# A minibinder on the strands and N-terminal loop of a Streptomycetaceae regulatory protein

The surface covered by this binder combines the target's N-terminal loop with the face of several neighbouring strands. The target is a regulatory protein from Streptomycetaceae, possibly a single domain of it, and the binder has 64 residues. No experiment stands behind the structures or binding outcomes here; all are computed predictions.

Target sequence: MARIVIRPDLTDTLHMVATPPAPKLADAATGLVATDRESGAQLYTVQLLETYDGTAQLIKVTVPEGGFDTSLTAGAVVRPVGLLATPWANVFNGQVQHGVAYRAASLASSSATGVSAAPADAPKAAKS

Starting binder: GELDLADYVLIFRERFKPEYEPEVEAYLAELFSKVGGVLVRRERRGNSVTLEFALRDPNARAAQ

This is the structural model for those sequences.
Amino acid sequence: MARIVIRPDLTDTLHMVATPPAPKLADAATGLVATDRESGAQLYTVQLLETYDGTAQLIKVTVPEGGFDTSLTAGAVVRPVGLLATPWANVFNGQVQHGVAYRAASLASSSATGVSAAPADAPKAAKS
Amino acid sequence: GELDLADYVLIFRERFKPEYEPEVEAYLAELFSKVGGVLVRRERRGNSVTLEFALRDPNARAAQ
Repeated sequence: MARIVIRPDLTDTLHMVATPPAPKLADAATGLVATDRESGAQLYTVQLLETYDGTAQLIKVTVPEGGFDTSLTAGAVVRPVGLLATPWANVFNGQVQHGVAYRAASLASSSATGVSAAPADAPKAAKS
Repeated sequence: GELDLADYVLIFRERFKPEYEPEVEAYLAELFSKVGGVLVRRERRGNSVTLEFALRDPNARAAQ
């Protein structure tokens, strides 16, 4: 079955760091860290509180080294750039396993004074 | 008009642009059909569509 990657629509969505980026493990027993196979970059996992239209969910997002400010803390407002969702489902030992793998190229700082999907043509600074 | 969700556990919810909805829905229906998952909600709101898939909770009816 051909895999599809879903691009979530982030219009009017806000993201706040719930758990700061931490090394993603390839093997929890040995502590071996995950790296991107193509670039070799070390991978990190961050939990984001995503809010939209009065509802919220926690998503776990994989981001590469260099894609985020290392000073990020819980409560920081960010914009996941290039967010992709890959749903998966399997039957293992007669039990259903399922989830969604999220990844982003980076976490950009987002201004609280603008709209959540601030366009490039925000009001010109000449009015400040 | 909603499905009775007492017997179901949500396994997927995502919002995306409407032009992608037919392709995404077809893919998800095939993916989740392999584990017994079904579409329980399709909602269009402005320039977005939301799809939700759920599994029947195997323990809900047994508990009753």

Each round alters the parent sequence, meaning the best design so far, and is compared with it.

## The first strand and the helix face

Round 1 changes I to N at position 11, R to W at 15 and Y to L at 27. This mutant is expected to bind far less avidly than the parent sequence. In the parent, binder I11 rests on target H98, binder Y27 covers target M1, R3 and I4, and binder R15 forms a salt bridge and backbone hydrogen bonds with target D9. The variant has no reliable placement, so the damage cannot be traced to one change.

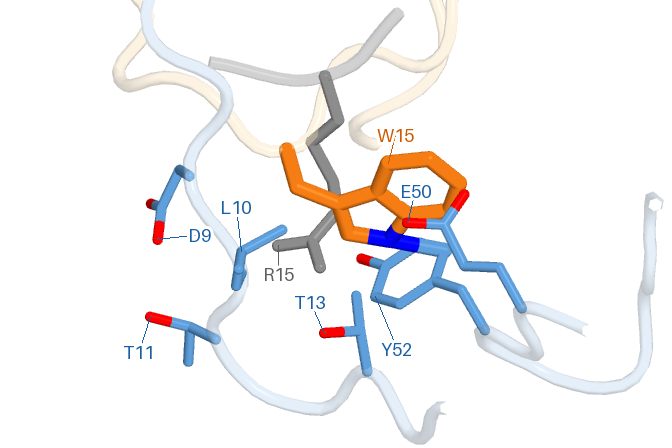
R to W at binder position 15 near target D9, T11, T13 and Y52, with the old side chain gray, the new one orange and target residues blue. Each close-up shows one of several predicted models, with close polar atoms joined by dashes; a bond that most other predictions lack is treated as absent in the text.

Round 2 gives the binder D to N at position 4, Y to D at 27 and L to R at 55. It is predicted to bind better. Loop position 4 makes no lasting contact either way, and strand position 55 stays against target V96. On the helix, the smaller D27 keeps only target I4, which binder L28 and L31 now also reach. The helix may sit more snugly, but no change is tested alone. All three enter the parent sequence.

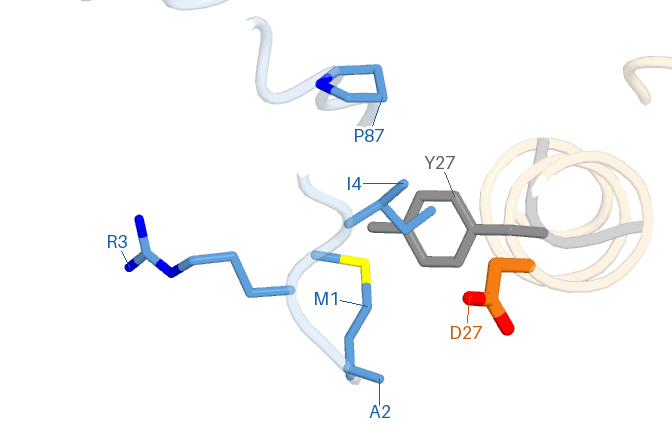
Y to D at binder position 27, beside target M1, R3 and I4.

Round 3 changes F to Y at position 32, and predicted affinity is flagged as down. Either ring lies against target A89 from the helix. Elsewhere, binder L10 replaces I11 on target H98, and binder R15 loses its salt bridge to target D9. The added hydroxyl may disturb the fit indirectly. The parent sequence stays.

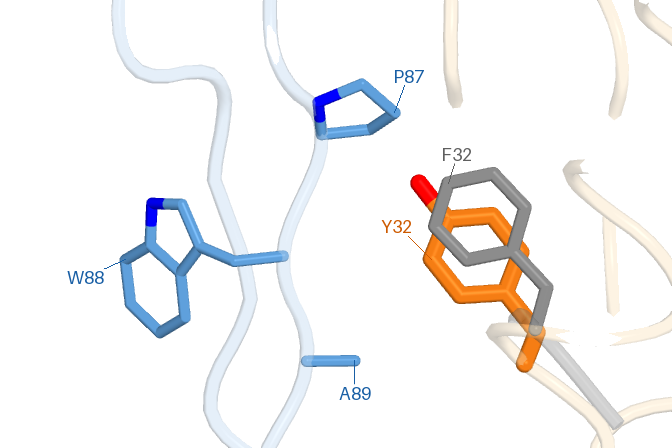
F to Y at binder position 32, near target P87, W88 and A89.

Round 4 combines K to P at position 17, Y to D at 20 and F to Y at 32. The short version: better predicted binding. Binder P17, on the first strand, gives up lysine's salt bridge to target D9 and only grazes target R7. Helix position 20 has no consistent contact in this comparison, and Y32 remains on target A89. The contacts do not explain the gain, though Y32's setback alone suggests the other changes matter. All three are carried forward.

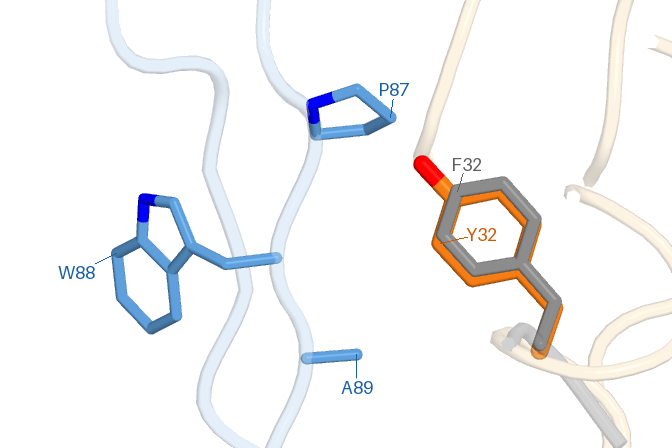
F to Y at binder position 32, with target P87, W88 and A89 alongside.

Round 5 changes R to E at position 15, D to Q at 27 and Y to A at 32. Under these changes, predicted affinity moves sharply downward, and no dependable pose emerges. Glutamate would put a negative charge where arginine pairs with target D9, while alanine removes the ring lying on target A89. Either could contribute, as could the change beside target I4.

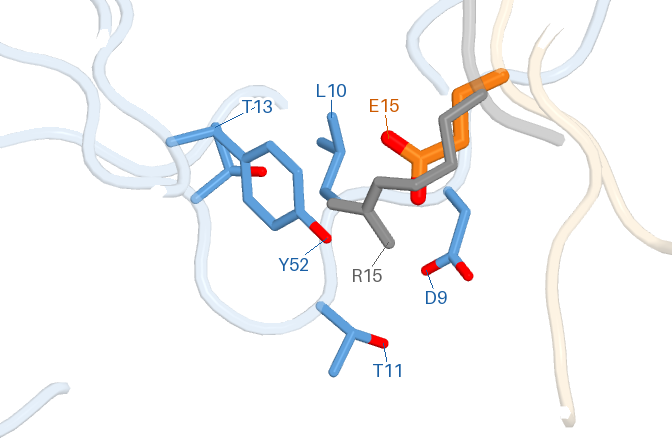
R to E at binder position 15, with the variant laid onto the earlier design's pose near target D9, T11 and Y52.

## The binder's N-terminal loop, first strand and helix

Round 6 changes L to I at position 3. The mutant is expected to bind about as well as the parent sequence. Neither side chain at this loop position settles against the target, which fits a neutral swap. L3 is retained.

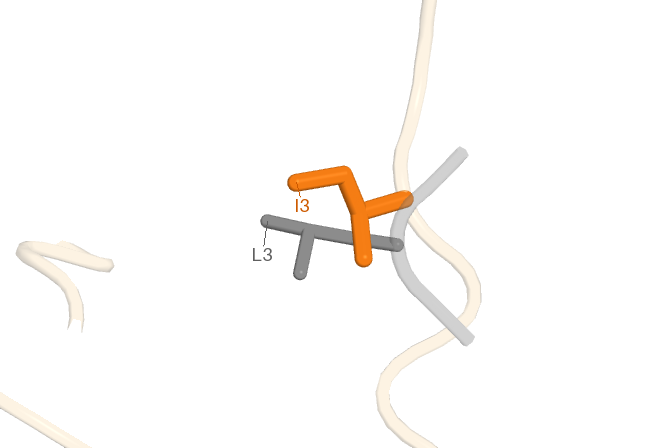
L to I at binder position 3, with no target residue close enough to draw.

Round 7 gives the binder F to R at position 12, R to D at 15 and Y to L at 32. It is predicted to bind much worse, and it cannot be placed with confidence. In the parent, binder F12 lies on target I6 and P87, a nonpolar patch poorly suited to arginine. Binder D15 could also repel target D9, and L32 removes the ring at target A89. Their separate effects are unknown.

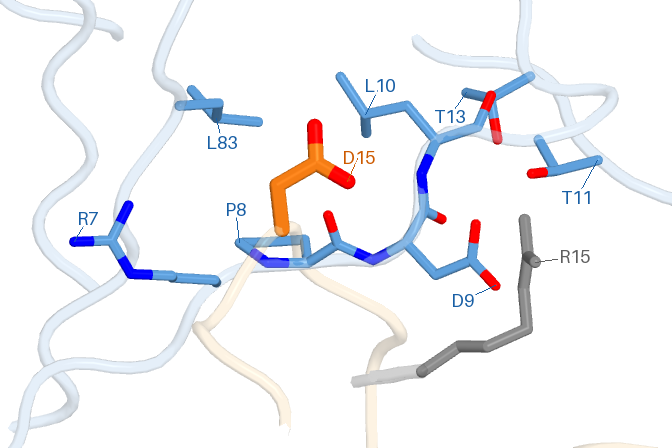
R to D at binder position 15, with the variant overlaid on the earlier design's pose beside target R7, D9 and T11.

Round 8 changes P to K at position 18, and the predicted affinity flag is up. Neither residue holds a contact with the target, so the interface offers no direct explanation. The position lies at the start of the helix, where replacing a rigid proline may let the backbone settle differently. K18 joins the parent sequence.

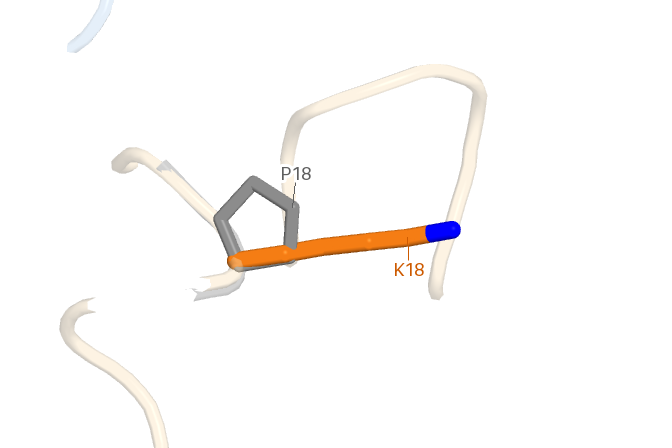
P to K at binder position 18, with no target residue near enough to show.

Round 9 changes L to F at position 10, F to W at 12 and D to E at 20. In short, much worse binding is expected. Binder position 10 only brushes target H98 either way, while the bulkier W12 keeps target I6 but loses P87. In the current parent, binder D20 forms a salt bridge with target R7, which the longer E20 scarcely reaches. Side-chain size may matter at both 12 and 20.

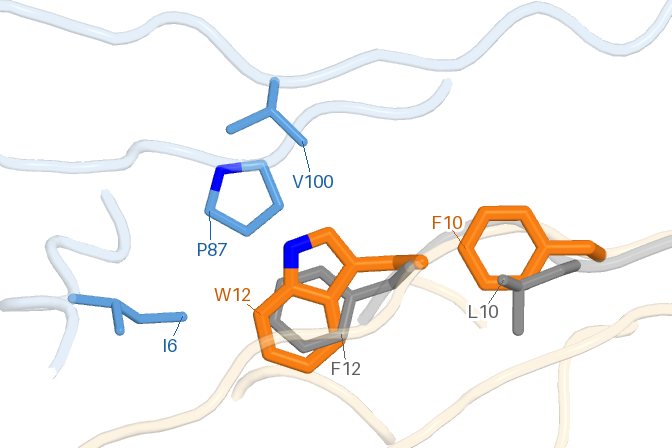
F to W at binder position 12 and L to F at 10, with target I6, P87 and V100.

Round 10 changes I to R at position 11, F to Y at 16 and L to A at 28. Modelled affinity falls steeply. Binder R11 makes only glancing contact with target H98, where isoleucine sat firmly, and Y16 stays on target I6. On the helix, A28 no longer reaches target P87. Lost nonpolar packing is a plausible cause, though no change is isolated.

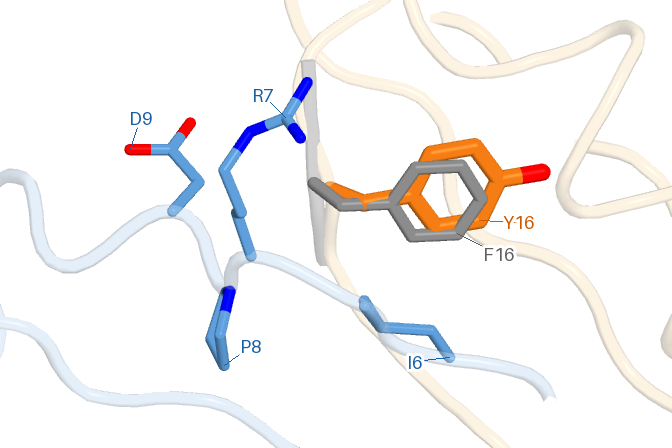
F to Y at binder position 16, beside target I6, R7, P8 and D9.

## Around target D9 and A89

Round 11 changes R to N at position 15, D to M at 27 and L to I at 31. This mutant is predicted to bind far less avidly than the parent sequence. Binder N15 keeps backbone pairing with target D9 and contact with Y52, but loses the salt bridge and the hydrogen bonds to target T11. Binder M27 spreads across target I4, V5 and I6, while I31 loses target A89. The whole binder shifts, and the added methionine contacts apparently fail to compensate.

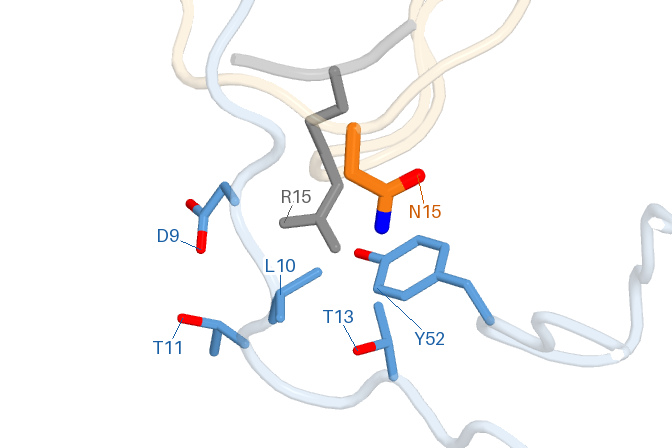
R to N at binder position 15, near target D9, T11, T13 and Y52.

Round 12 gives the binder E to Q at position 14, L to I at 31 and Y to F at 32. It is expected to bind worse. Binder Q14 preserves the hydrogen bond to target Y102, and F32 stays on target A89. Binder I31 keeps target I4 and W88 but loses P87 and A89. Isoleucine branches closer to the backbone than leucine and may fill this site less well.

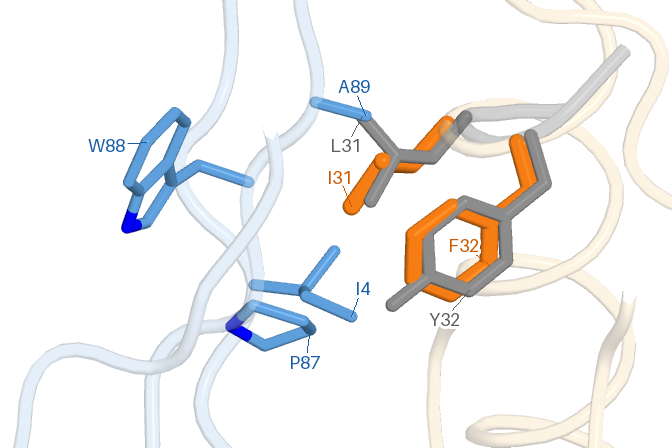
L to I at binder position 31 and Y to F at 32, against target I4, P87, W88 and A89.

Round 13 changes R to M at position 15, and predicted affinity is flagged far down. Methionine keeps the backbone pairing with target D9 and lies against target T13, E50 and Y52. It cannot supply arginine's salt bridge or side-chain hydrogen bonds, and binder S48 also loses its bond to target D9. This single change suggests that the site needs arginine's charged, polar tip as well as its length.

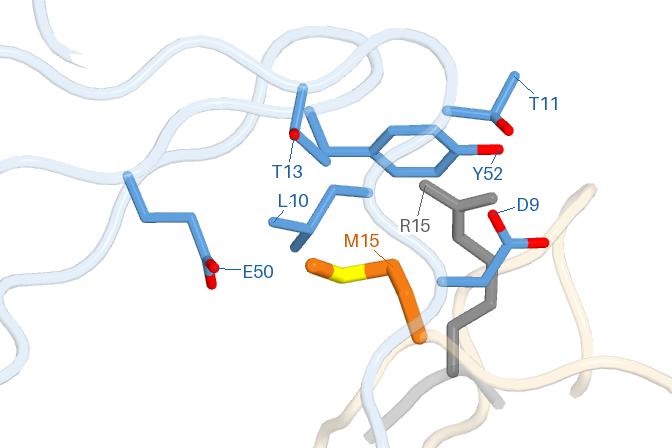
R to M at binder position 15, among target D9, T13, E50 and Y52.

Round 14 changes E to P at position 2. The short version: no real change in predicted binding. This loop position has no persistent target contact in either form, so the parent sequence keeps E2.

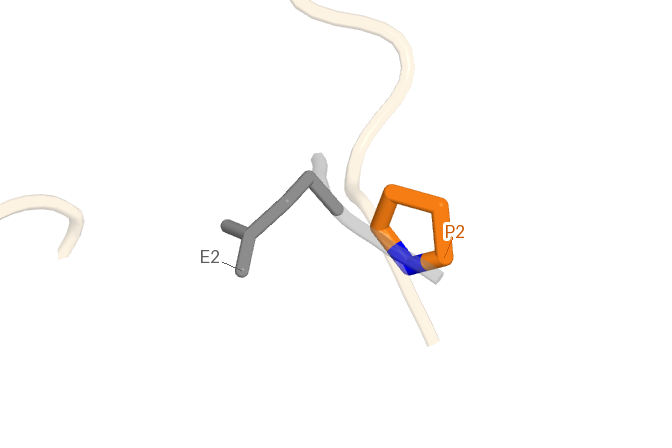
E to P at binder position 2, with no target residue within drawing range.

Round 15 changes L to I at position 31, S to D at 48 and R to W at 55. Under this set, computed affinity drops sharply. Binder I31 retains only target I4, while W55 still lies on target V96. On the third strand, D48 replaces serine's hydrogen bond to target D9 with a nearby like charge. Repulsion and thinner helix packing probably both contribute.

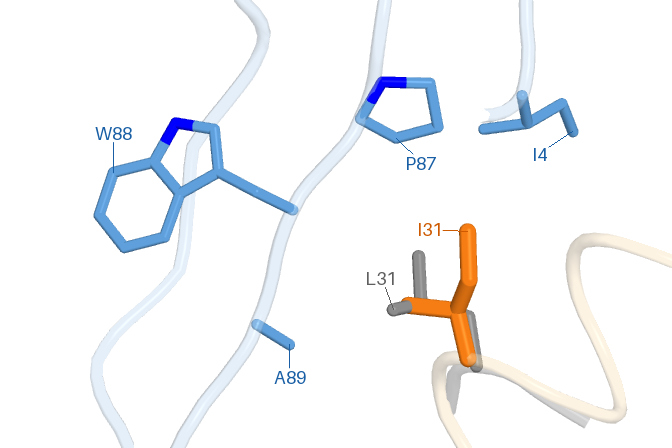
L to I at binder position 31, near target I4, P87, W88 and A89.

Round 16 changes R to M at position 15, F to V at 16 and P to D at 17. The mutant is expected to bind much less avidly than the parent sequence. Binder V16 loses target I6, and D17 finds no stable partner. The strand slips, so binder M15 pairs its backbone with target R7 and binder R13 takes over at target D9. M15 alone is already costly, leaving the other changes' shares unclear.

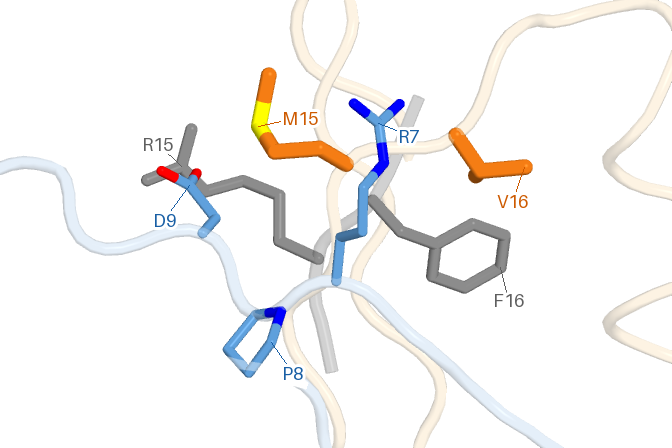
R to M at binder position 15 and F to V at 16, with the old binder laid onto the new pose beside target R7, P8 and D9.

## The whole interface

The best design is the one from round 8, carrying N4, P17, K18, D20, D27, Y32 and R55. It is predicted to bind far better than the start, with a confidently modelled interface.

Final binder: GELNLADYVLIFRERFPKEDEPEVEADLAELYSKVGGVLVRRERRGNSVTLEFARRDPNARAAQ

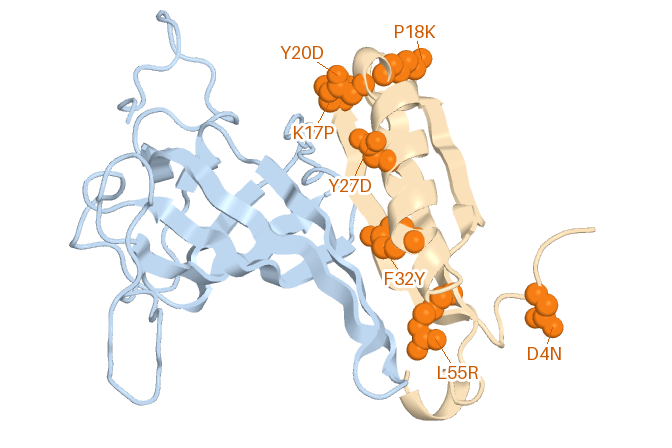
The whole final complex, with the target pale blue, the binder pale orange and side chains that differ from the start as orange spheres.

The predictions favor arginine at binder position 15 most clearly, pairing with target D9 through both backbone and side chain. Around it, they favor polar partners: binder S48 for target D9, D20 for target R7, and a hydrogen-bonding side chain at 14 for target Y102.

They also favor close nonpolar packing, with binder F12 and F16 on target I6, I11 on target H98, L28 on target P87, and L31 across target I4, P87, W88 and A89. An aromatic ring at binder 32 covers target A89, with tyrosine's value depending on the surrounding sequence. Binder K18 helps without a direct contact.

The predictions argue against replacing R15. On the weaker evidence of combined changes, they also discourage acids at binder 15 or 48, isoleucine at 31, larger or charged residues at 12, and smaller ones at 16 or 28.